The starting design is an antibody Fv that sits across a set of strands and a neighbouring loop of its target, 30S ribosomal protein S30 from Nonlabens.

Target sequence: MEVVFNYQHVTGSTELEAYTKEKLQTIFDRYDWVTRADVFFRLENTSSRETGMIANIRLSAPGPRLFAEESHDTFKESVAKAVDQLKTQCEKRKASLIDHA

Starting design: VH: EVQLQESGPSLVKPSQTLSLTCSVTGDSITSGEWSWIRKFPGNKLEYMGYIIGSEITYYHPSLKSRISITRDTSKNQHYLQLSSVTTEDTATYYCANLQNGYWGEGTLVTVSA VL: DIVLTQSPATLSVTPGDSVSLSCRASQSVSFFLHWYQQKSHESPRLLIKYVSELVSGIPSRFSGSGSGTDFTLSINSVETEDFGMYFCQQDITGLDTFGGGTKLEIK

Binder residues carry H: (heavy chain) or L: (light chain), and target residues have no prefix. Numbering runs sequentially along each chain.

On the strands, L:Phe31, L:Phe32 and L:Tyr50 gather around Phe40, while L:Asp91 pairs with Arg58. CDR-H2 lies against the loop from Ala61 to Pro64, and H:Glu33 and L:Asp96 form salt bridges with Arg65. Every structure and outcome here is computed, with no binding measured.

Each design mutates the parent sequence, the best one so far.

## Design 1

H:Tyr58 rests on Gly63 and Pro64, H:Gly101 has no stable contact, and L:Phe31 touches Gln8, Phe40, Arg42 and Asn56. Are H:p.Tyr58Gln, H:p.Gly101Asp and L:p.Phe31Tyr together likely to strengthen binding?

Result: No, they are predicted to weaken it, and the parent sequence stays. No reliable pose emerges. Losing the ring against the loop may matter, but no mutation is isolated.

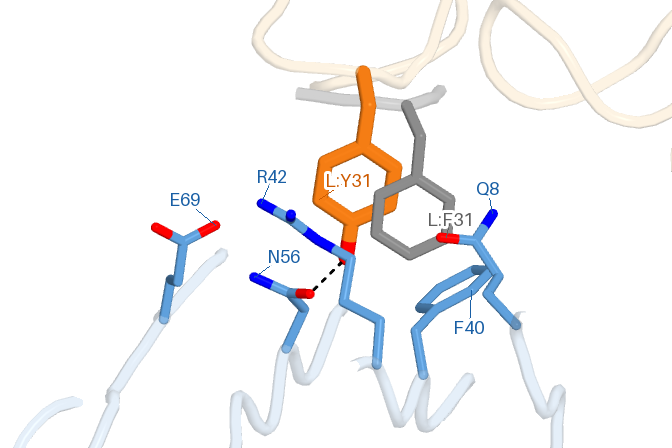
L:p.Phe31Tyr near Gln8, Phe40, Arg42 and Asn56, with the old side chain gray, the new one orange and target residues blue. In every panel, a dashed line is a polar contact in that particular model; some don't hold up in repeat predictions, and the text doesn't count them.

## Design 2

L:Phe32 lies against Phe40, Arg58 and Phe67, L:Glu53 grazes Gln8, and L:Ile92 meets Phe67. Is the variant with L:p.Phe32Ile, L:p.Glu53Asp and L:p.Ile92Ala a weaker or stronger partner?

Result: Weaker, by prediction, so it is dropped. Its placement is uncertain, but two smaller side chains plausibly leave Phe67 poorly covered.

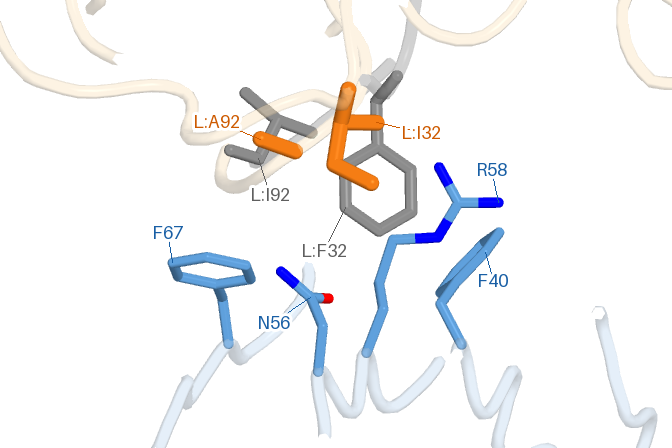
L:p.Phe32Ile and L:p.Ile92Ala beside Phe40, Arg58 and Phe67.

## Design 3

H:Gln99, in CDR-H3, hydrogen-bonds to Ser60. Is there any binding benefit from H:p.Gln99Glu?

Result: Yes, a predicted benefit, and the mutation is kept. H:Glu99 trades that bond for a salt bridge with Arg36, suggesting that a similarly sized acid suits this arginine-rich surface. Elsewhere, L:Thr93 gains a bond to the Arg65 backbone and H:Tyr50 loses one to Ala61.

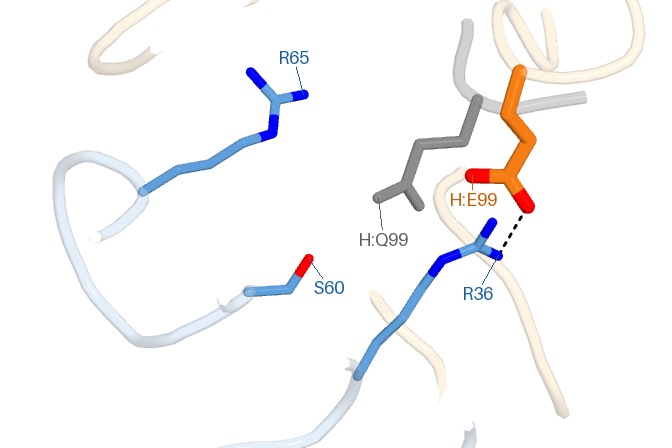
H:p.Gln99Glu among Arg36, Ser60 and Arg65.

## Design 4

H:Glu33 pairs with Arg65, L:Ser30 hydrogen-bonds to Arg42 and Glu69, and the L:Gly94 backbone bonds to Arg65. Are H:p.Glu33Arg, L:p.Ser30Arg and L:p.Gly94Asp likely to strengthen binding?

Result: No, modelled binding weakens, and the parent sequence stands. H:Arg33 bonds to the Ala61 backbone near the like-charged Arg65, L:Arg30 reaches Phe67 and Glu69, and L:Asp94 bonds to Gly63. However, H:Tyr58 leaves Gly63 and Pro64, and H:Glu99 loses its Arg36 salt bridge. In this combination, the losses may outweigh the gains.

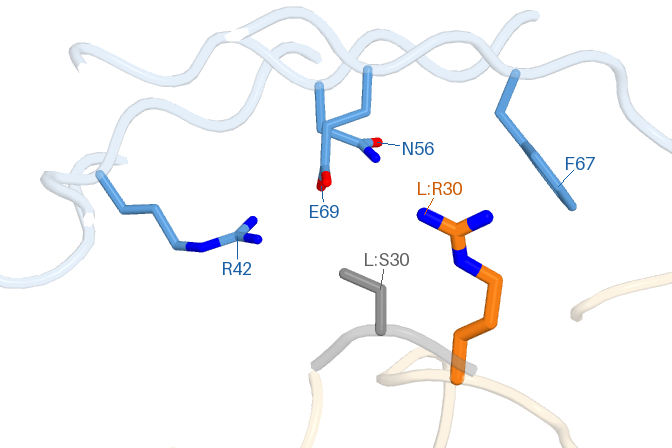
L:p.Ser30Arg near Arg42, Phe67 and Glu69.

## Design 5

H:Tyr50 bonds to the Gly63 backbone, and L:Ser30 to Arg42 and Glu69. L:Phe32 touches Phe40, Asn56, Arg58 and Phe67. Do H:p.Tyr50Ile, L:p.Ser30Gly and L:p.Phe32Leu make a weaker or stronger partner?

Result: Much weaker, the prediction suggests, and none is kept. The binder cannot be placed with confidence. Aliphatic side chains probably substitute poorly for a hydrogen-bonding tyrosine and a flat phenyl ring.

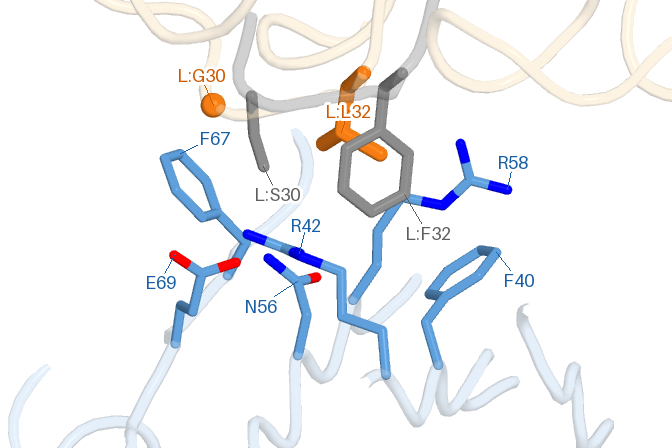
L:p.Phe32Leu and L:p.Ser30Gly with Phe40, Arg42, Arg58, Phe67 and Glu69.

## Design 6

H:Gly32 brushes Arg36, L:Phe31 covers Gln8, Phe40 and Arg42, and L:Ile92 touches Phe67. Is there any binding benefit from H:p.Gly32Ala, L:p.Phe31Ala and L:p.Ile92Gly?

Result: None. The set is a large predicted liability and is discarded. With no dependable pose, we can only infer that stripping hydrophobic bulk from Phe40 and Phe67 is costly.

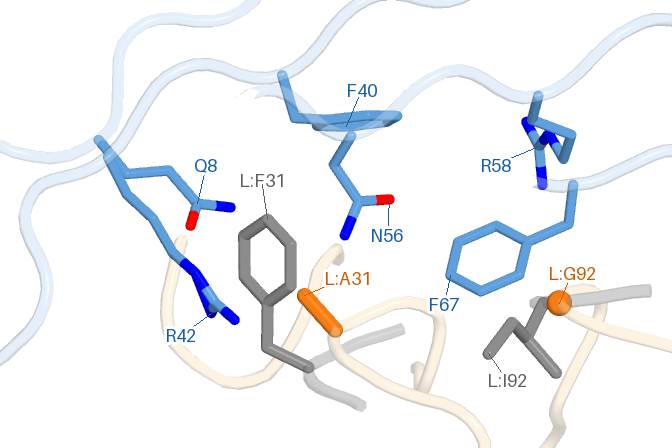
L:p.Phe31Ala and L:p.Ile92Gly with Gln8, Phe40, Arg42 and Phe67.

## Design 7

H:Ser54 grazes Thr35, H:Gly101 has no regular partner, and the L:Gly94 backbone bonds to Arg65. Are H:p.Ser54Arg, H:p.Gly101Asp and L:p.Gly94Asp likely to strengthen binding?

Result: Yes, stronger binding is predicted, and all three join the parent sequence. Neither heavy-chain newcomer holds a contact, and L:Asp94 only skims Pro64 and Arg65. The gain may be indirect, since L:Asp91 and L:Thr93 now bond to Arg65 through their backbones.

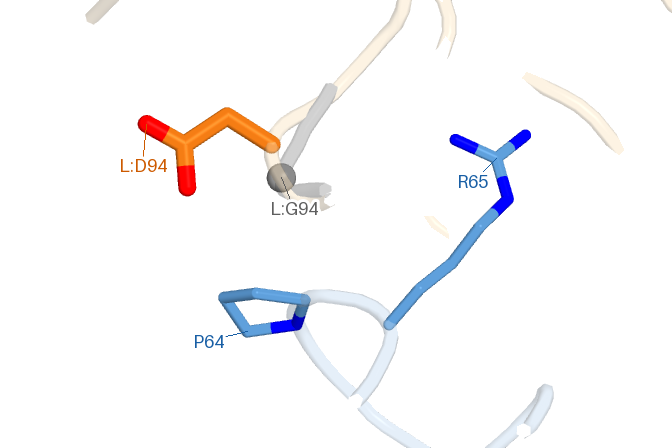
L:p.Gly94Asp beside Pro64 and Arg65.

## Design 8

L:Phe31 and L:Phe32 share Phe40 and cover its neighbours, while L:Phe32 and L:Ile92 share Phe67. Is the variant with L:p.Phe31Ser, L:p.Phe32Gln and L:p.Ile92Tyr a weaker or stronger partner?

Result: Far weaker, as modelled, so the parent sequence stays. No trustworthy pose is found. Polar replacements for both rings likely suit this hydrophobic patch badly, and the tyrosine may add crowding.

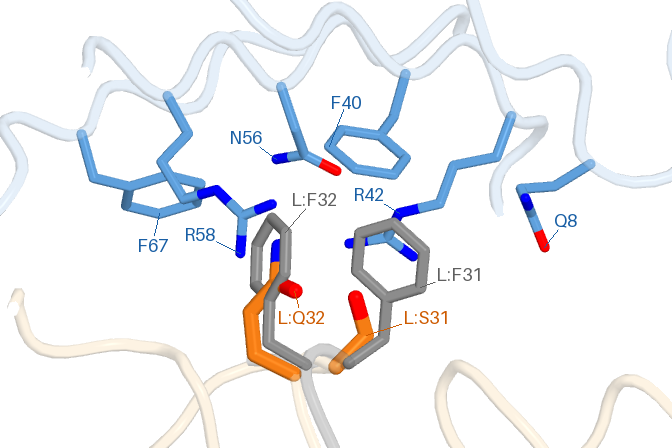
L:p.Phe31Ser and L:p.Phe32Gln, laid onto the earlier pose, near Phe40, Arg58 and Phe67.

## Design 9

H:Glu33, in CDR-H1, still forms its salt bridge with Arg65. Is there any binding benefit from H:p.Glu33Arg alone?

Result: Yes, a predicted benefit, and it carries forward. H:Arg33 hydrogen-bonds to Ser60 and the Ala61 backbone and lies against Arg65 despite their like charges. The pose shifts, bringing H:Ile52 and H:Tyr58 onto Pro62 and taking L:Phe31 off Gln8 and Arg42. The added loop contacts may outweigh the repulsion, though design 4 suggests that this depends on the surrounding sequence.

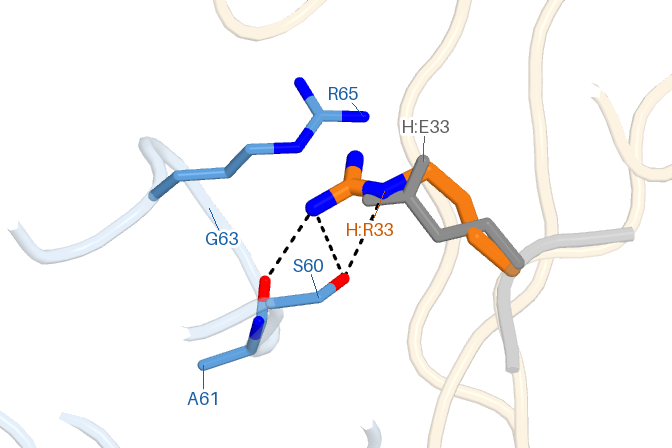
H:p.Glu33Arg near Ser60, Ala61 and Arg65, with the old binder laid onto the new pose.

## Design 10

H:Asn100, in CDR-H3, hydrogen-bonds to Arg36. Is H:p.Asn100Arg likely to strengthen binding?

Result: Yes, computed binding improves, and the mutation is retained. H:Arg100 forms a salt bridge with Glu2 instead. Its length and positive charge probably let it exploit this acidic strand residue.

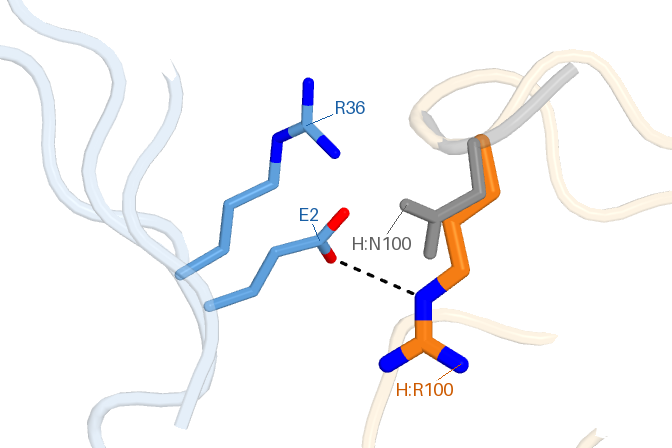
H:p.Asn100Arg with Glu2 and Arg36.

## Design 11

H:Gly32 and H:Arg54 lightly touch Thr35 and Asp32, respectively, while H:Tyr50 bonds to the Gly63 backbone. Do H:p.Gly32Ser, H:p.Tyr50Gly and H:p.Arg54Tyr make a weaker or stronger partner?

Result: Much weaker, by prediction, and all are dropped. The pose is unresolved. Both designs that remove H:Tyr50 fare very badly, which points to its ring and hydroxyl, although neither tests it alone.

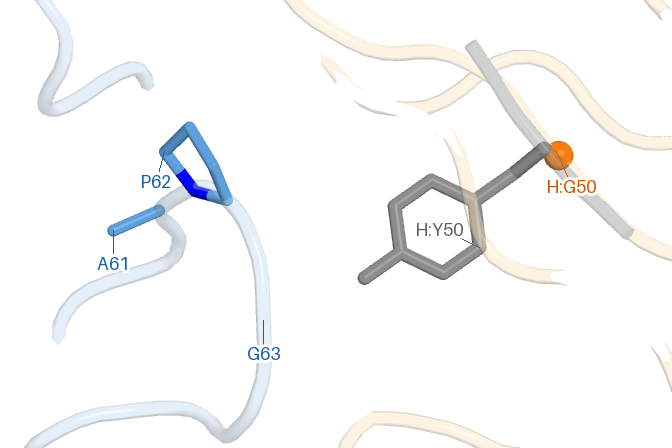
H:p.Tyr50Gly, laid onto the earlier pose, beside Ala61, Pro62 and Gly63.

## Design 12

L:Tyr50, in CDR-L2, leans on Phe40. Is there any binding benefit from L:p.Tyr50His?

Result: None. It is a large predicted liability, so tyrosine stays. Histidine still touches Phe40, so the contacts do not explain the drop. Its smaller, more polar ring may cover the patch less well.

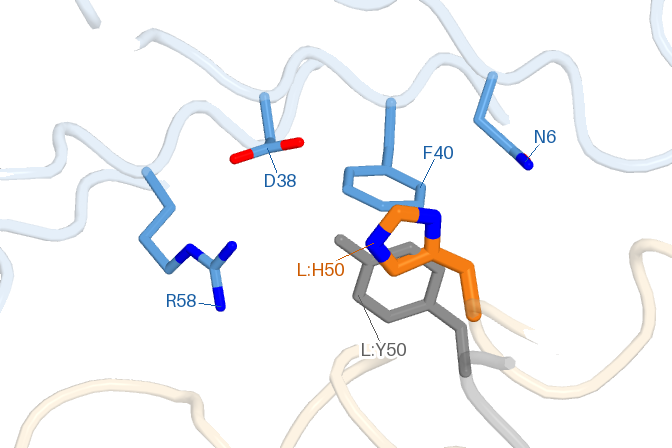
L:p.Tyr50His near Asn6, Asp38, Phe40 and Arg58.

## Design 13

H:Ile56 touches Pro62, L:Ser30 now lacks a stable contact, and the L:Thr93 backbone bonds to Arg65. Are H:p.Ile56Phe, L:p.Ser30Arg and L:p.Thr93Gly likely to strengthen binding?

Result: Yes, a gain is predicted, and all three enter the parent sequence. H:Phe56 spans Pro62 and the helix residue Leu97, and L:Arg30 lies on Phe67. L:Gly93 only grazes Pro64, while L:Asp94 loses its loop packing. Wider hydrophobic coverage may explain the gain, but the credit is shared.

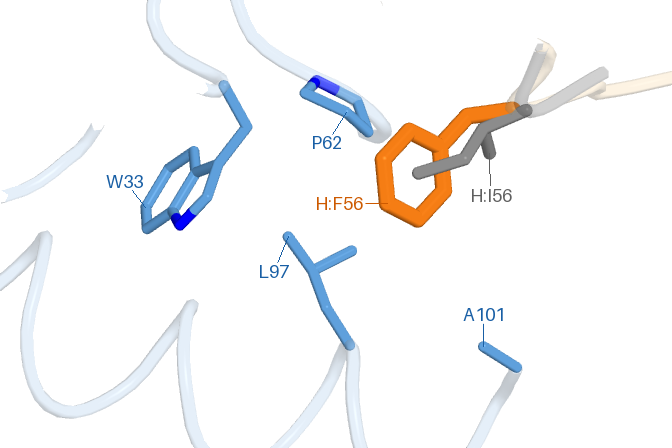
H:p.Ile56Phe near Trp33, Pro62 and Leu97.

## Design 14

H:Phe56, in CDR-H2, rests on Pro62 and Leu97. Is the H:p.Phe56Trp variant a weaker or stronger partner?

Result: Apparently neither. Predicted binding is about the same, and phenylalanine stays. Tryptophan keeps both contacts and adds Trp33, so one ring may already capture most of what this site offers.

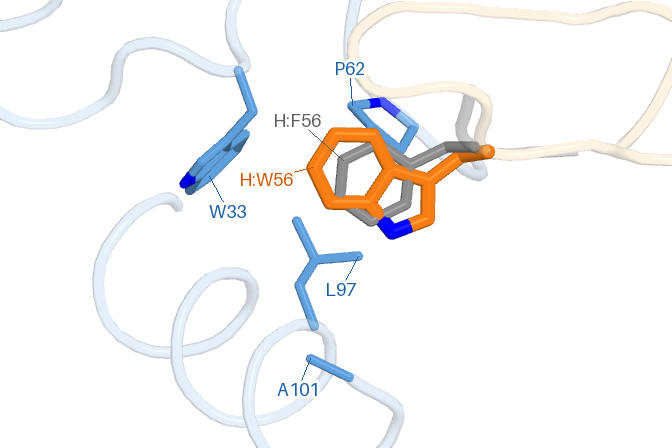
H:p.Phe56Trp near Trp33, Pro62 and Leu97.

## Design 15

H:Arg33 engages Ser60, Ala61 and Arg65. H:Glu99 contacts Arg36 and Ser60 and now pairs with Arg65, while L:Glu53 brushes Asn6. Is there any binding benefit from H:p.Arg33Glu, H:p.Glu99Gln and L:p.Glu53Thr?

Result: None. They are a large predicted liability and are discarded. H:Glu33 regains its Arg65 salt bridge but lacks the bonds to Ser60 and Ala61. H:Gln99 keeps Arg36 and Ser60 but loses the salt bridge, and L:Thr53 holds no contact. H:Arg33 and H:Glu99 may work as a pair, with the acid offsetting positive charge beside Arg65.

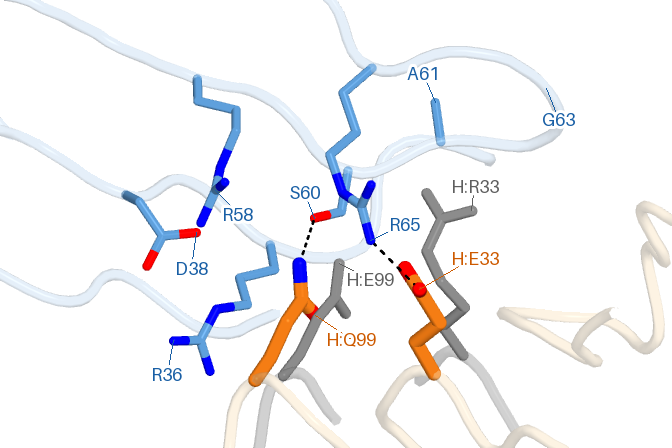
H:p.Glu99Gln and H:p.Arg33Glu among Arg36, Ser60, Ala61 and Arg65.

## What the target wants

The best overall is design 13, predicted to bind far better than the start. Its heavy chain carries H:p.Glu33Arg, H:p.Ser54Arg, H:p.Ile56Phe, H:p.Gln99Glu, H:p.Asn100Arg and H:p.Gly101Asp. Its light chain carries L:p.Ser30Arg, L:p.Thr93Gly and L:p.Gly94Asp.

Final sequence: VH: EVQLQESGPSLVKPSQTLSLTCSVTGDSITSGRWSWIRKFPGNKLEYMGYIIGREFTYYHPSLKSRISITRDTSKNQHYLQLSSVTTEDTATYYCANLERDYWGEGTLVTVSA VL: DIVLTQSPATLSVTPGDSVSLSCRASQSVRFFLHWYQQKSHESPRLLIKYVSELVSGIPSRFSGSGSGTDFTLSINSVETEDFGMYFCQQDIGDLDTFGGGTKLEIK

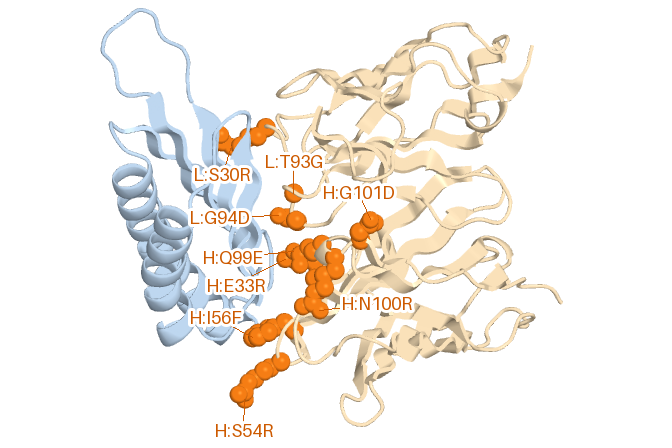
The final complex, with the target pale blue, the binder pale orange and side chains that differ from the start as orange spheres.

The predictions favor aromatic cover for the Phe40 and Phe67 patch, supplied by L:Phe31, L:Phe32 and L:Tyr50. Along the target loop, they favor H:Tyr50 bonding to Gly63, hydrophobic packing from H:Ile52 and H:Tyr58, and an aromatic such as H:Phe56 reaching Leu97.

Among charged residues, H:Arg33 by Ser60 and Ala61, H:Glu99 by Arg36 and Arg65, and H:Arg100 opposite Glu2 each bring a predicted gain as a single mutation. L:Asp91 and L:Asp96 pair with Arg58 and Arg65, though neither is varied.

The predictions disfavor histidine in place of L:Tyr50. They also disfavor combinations that remove H:Tyr50, shrink the light-chain hydrophobic cluster or make it polar, or undo H:Arg33 and H:Glu99 together.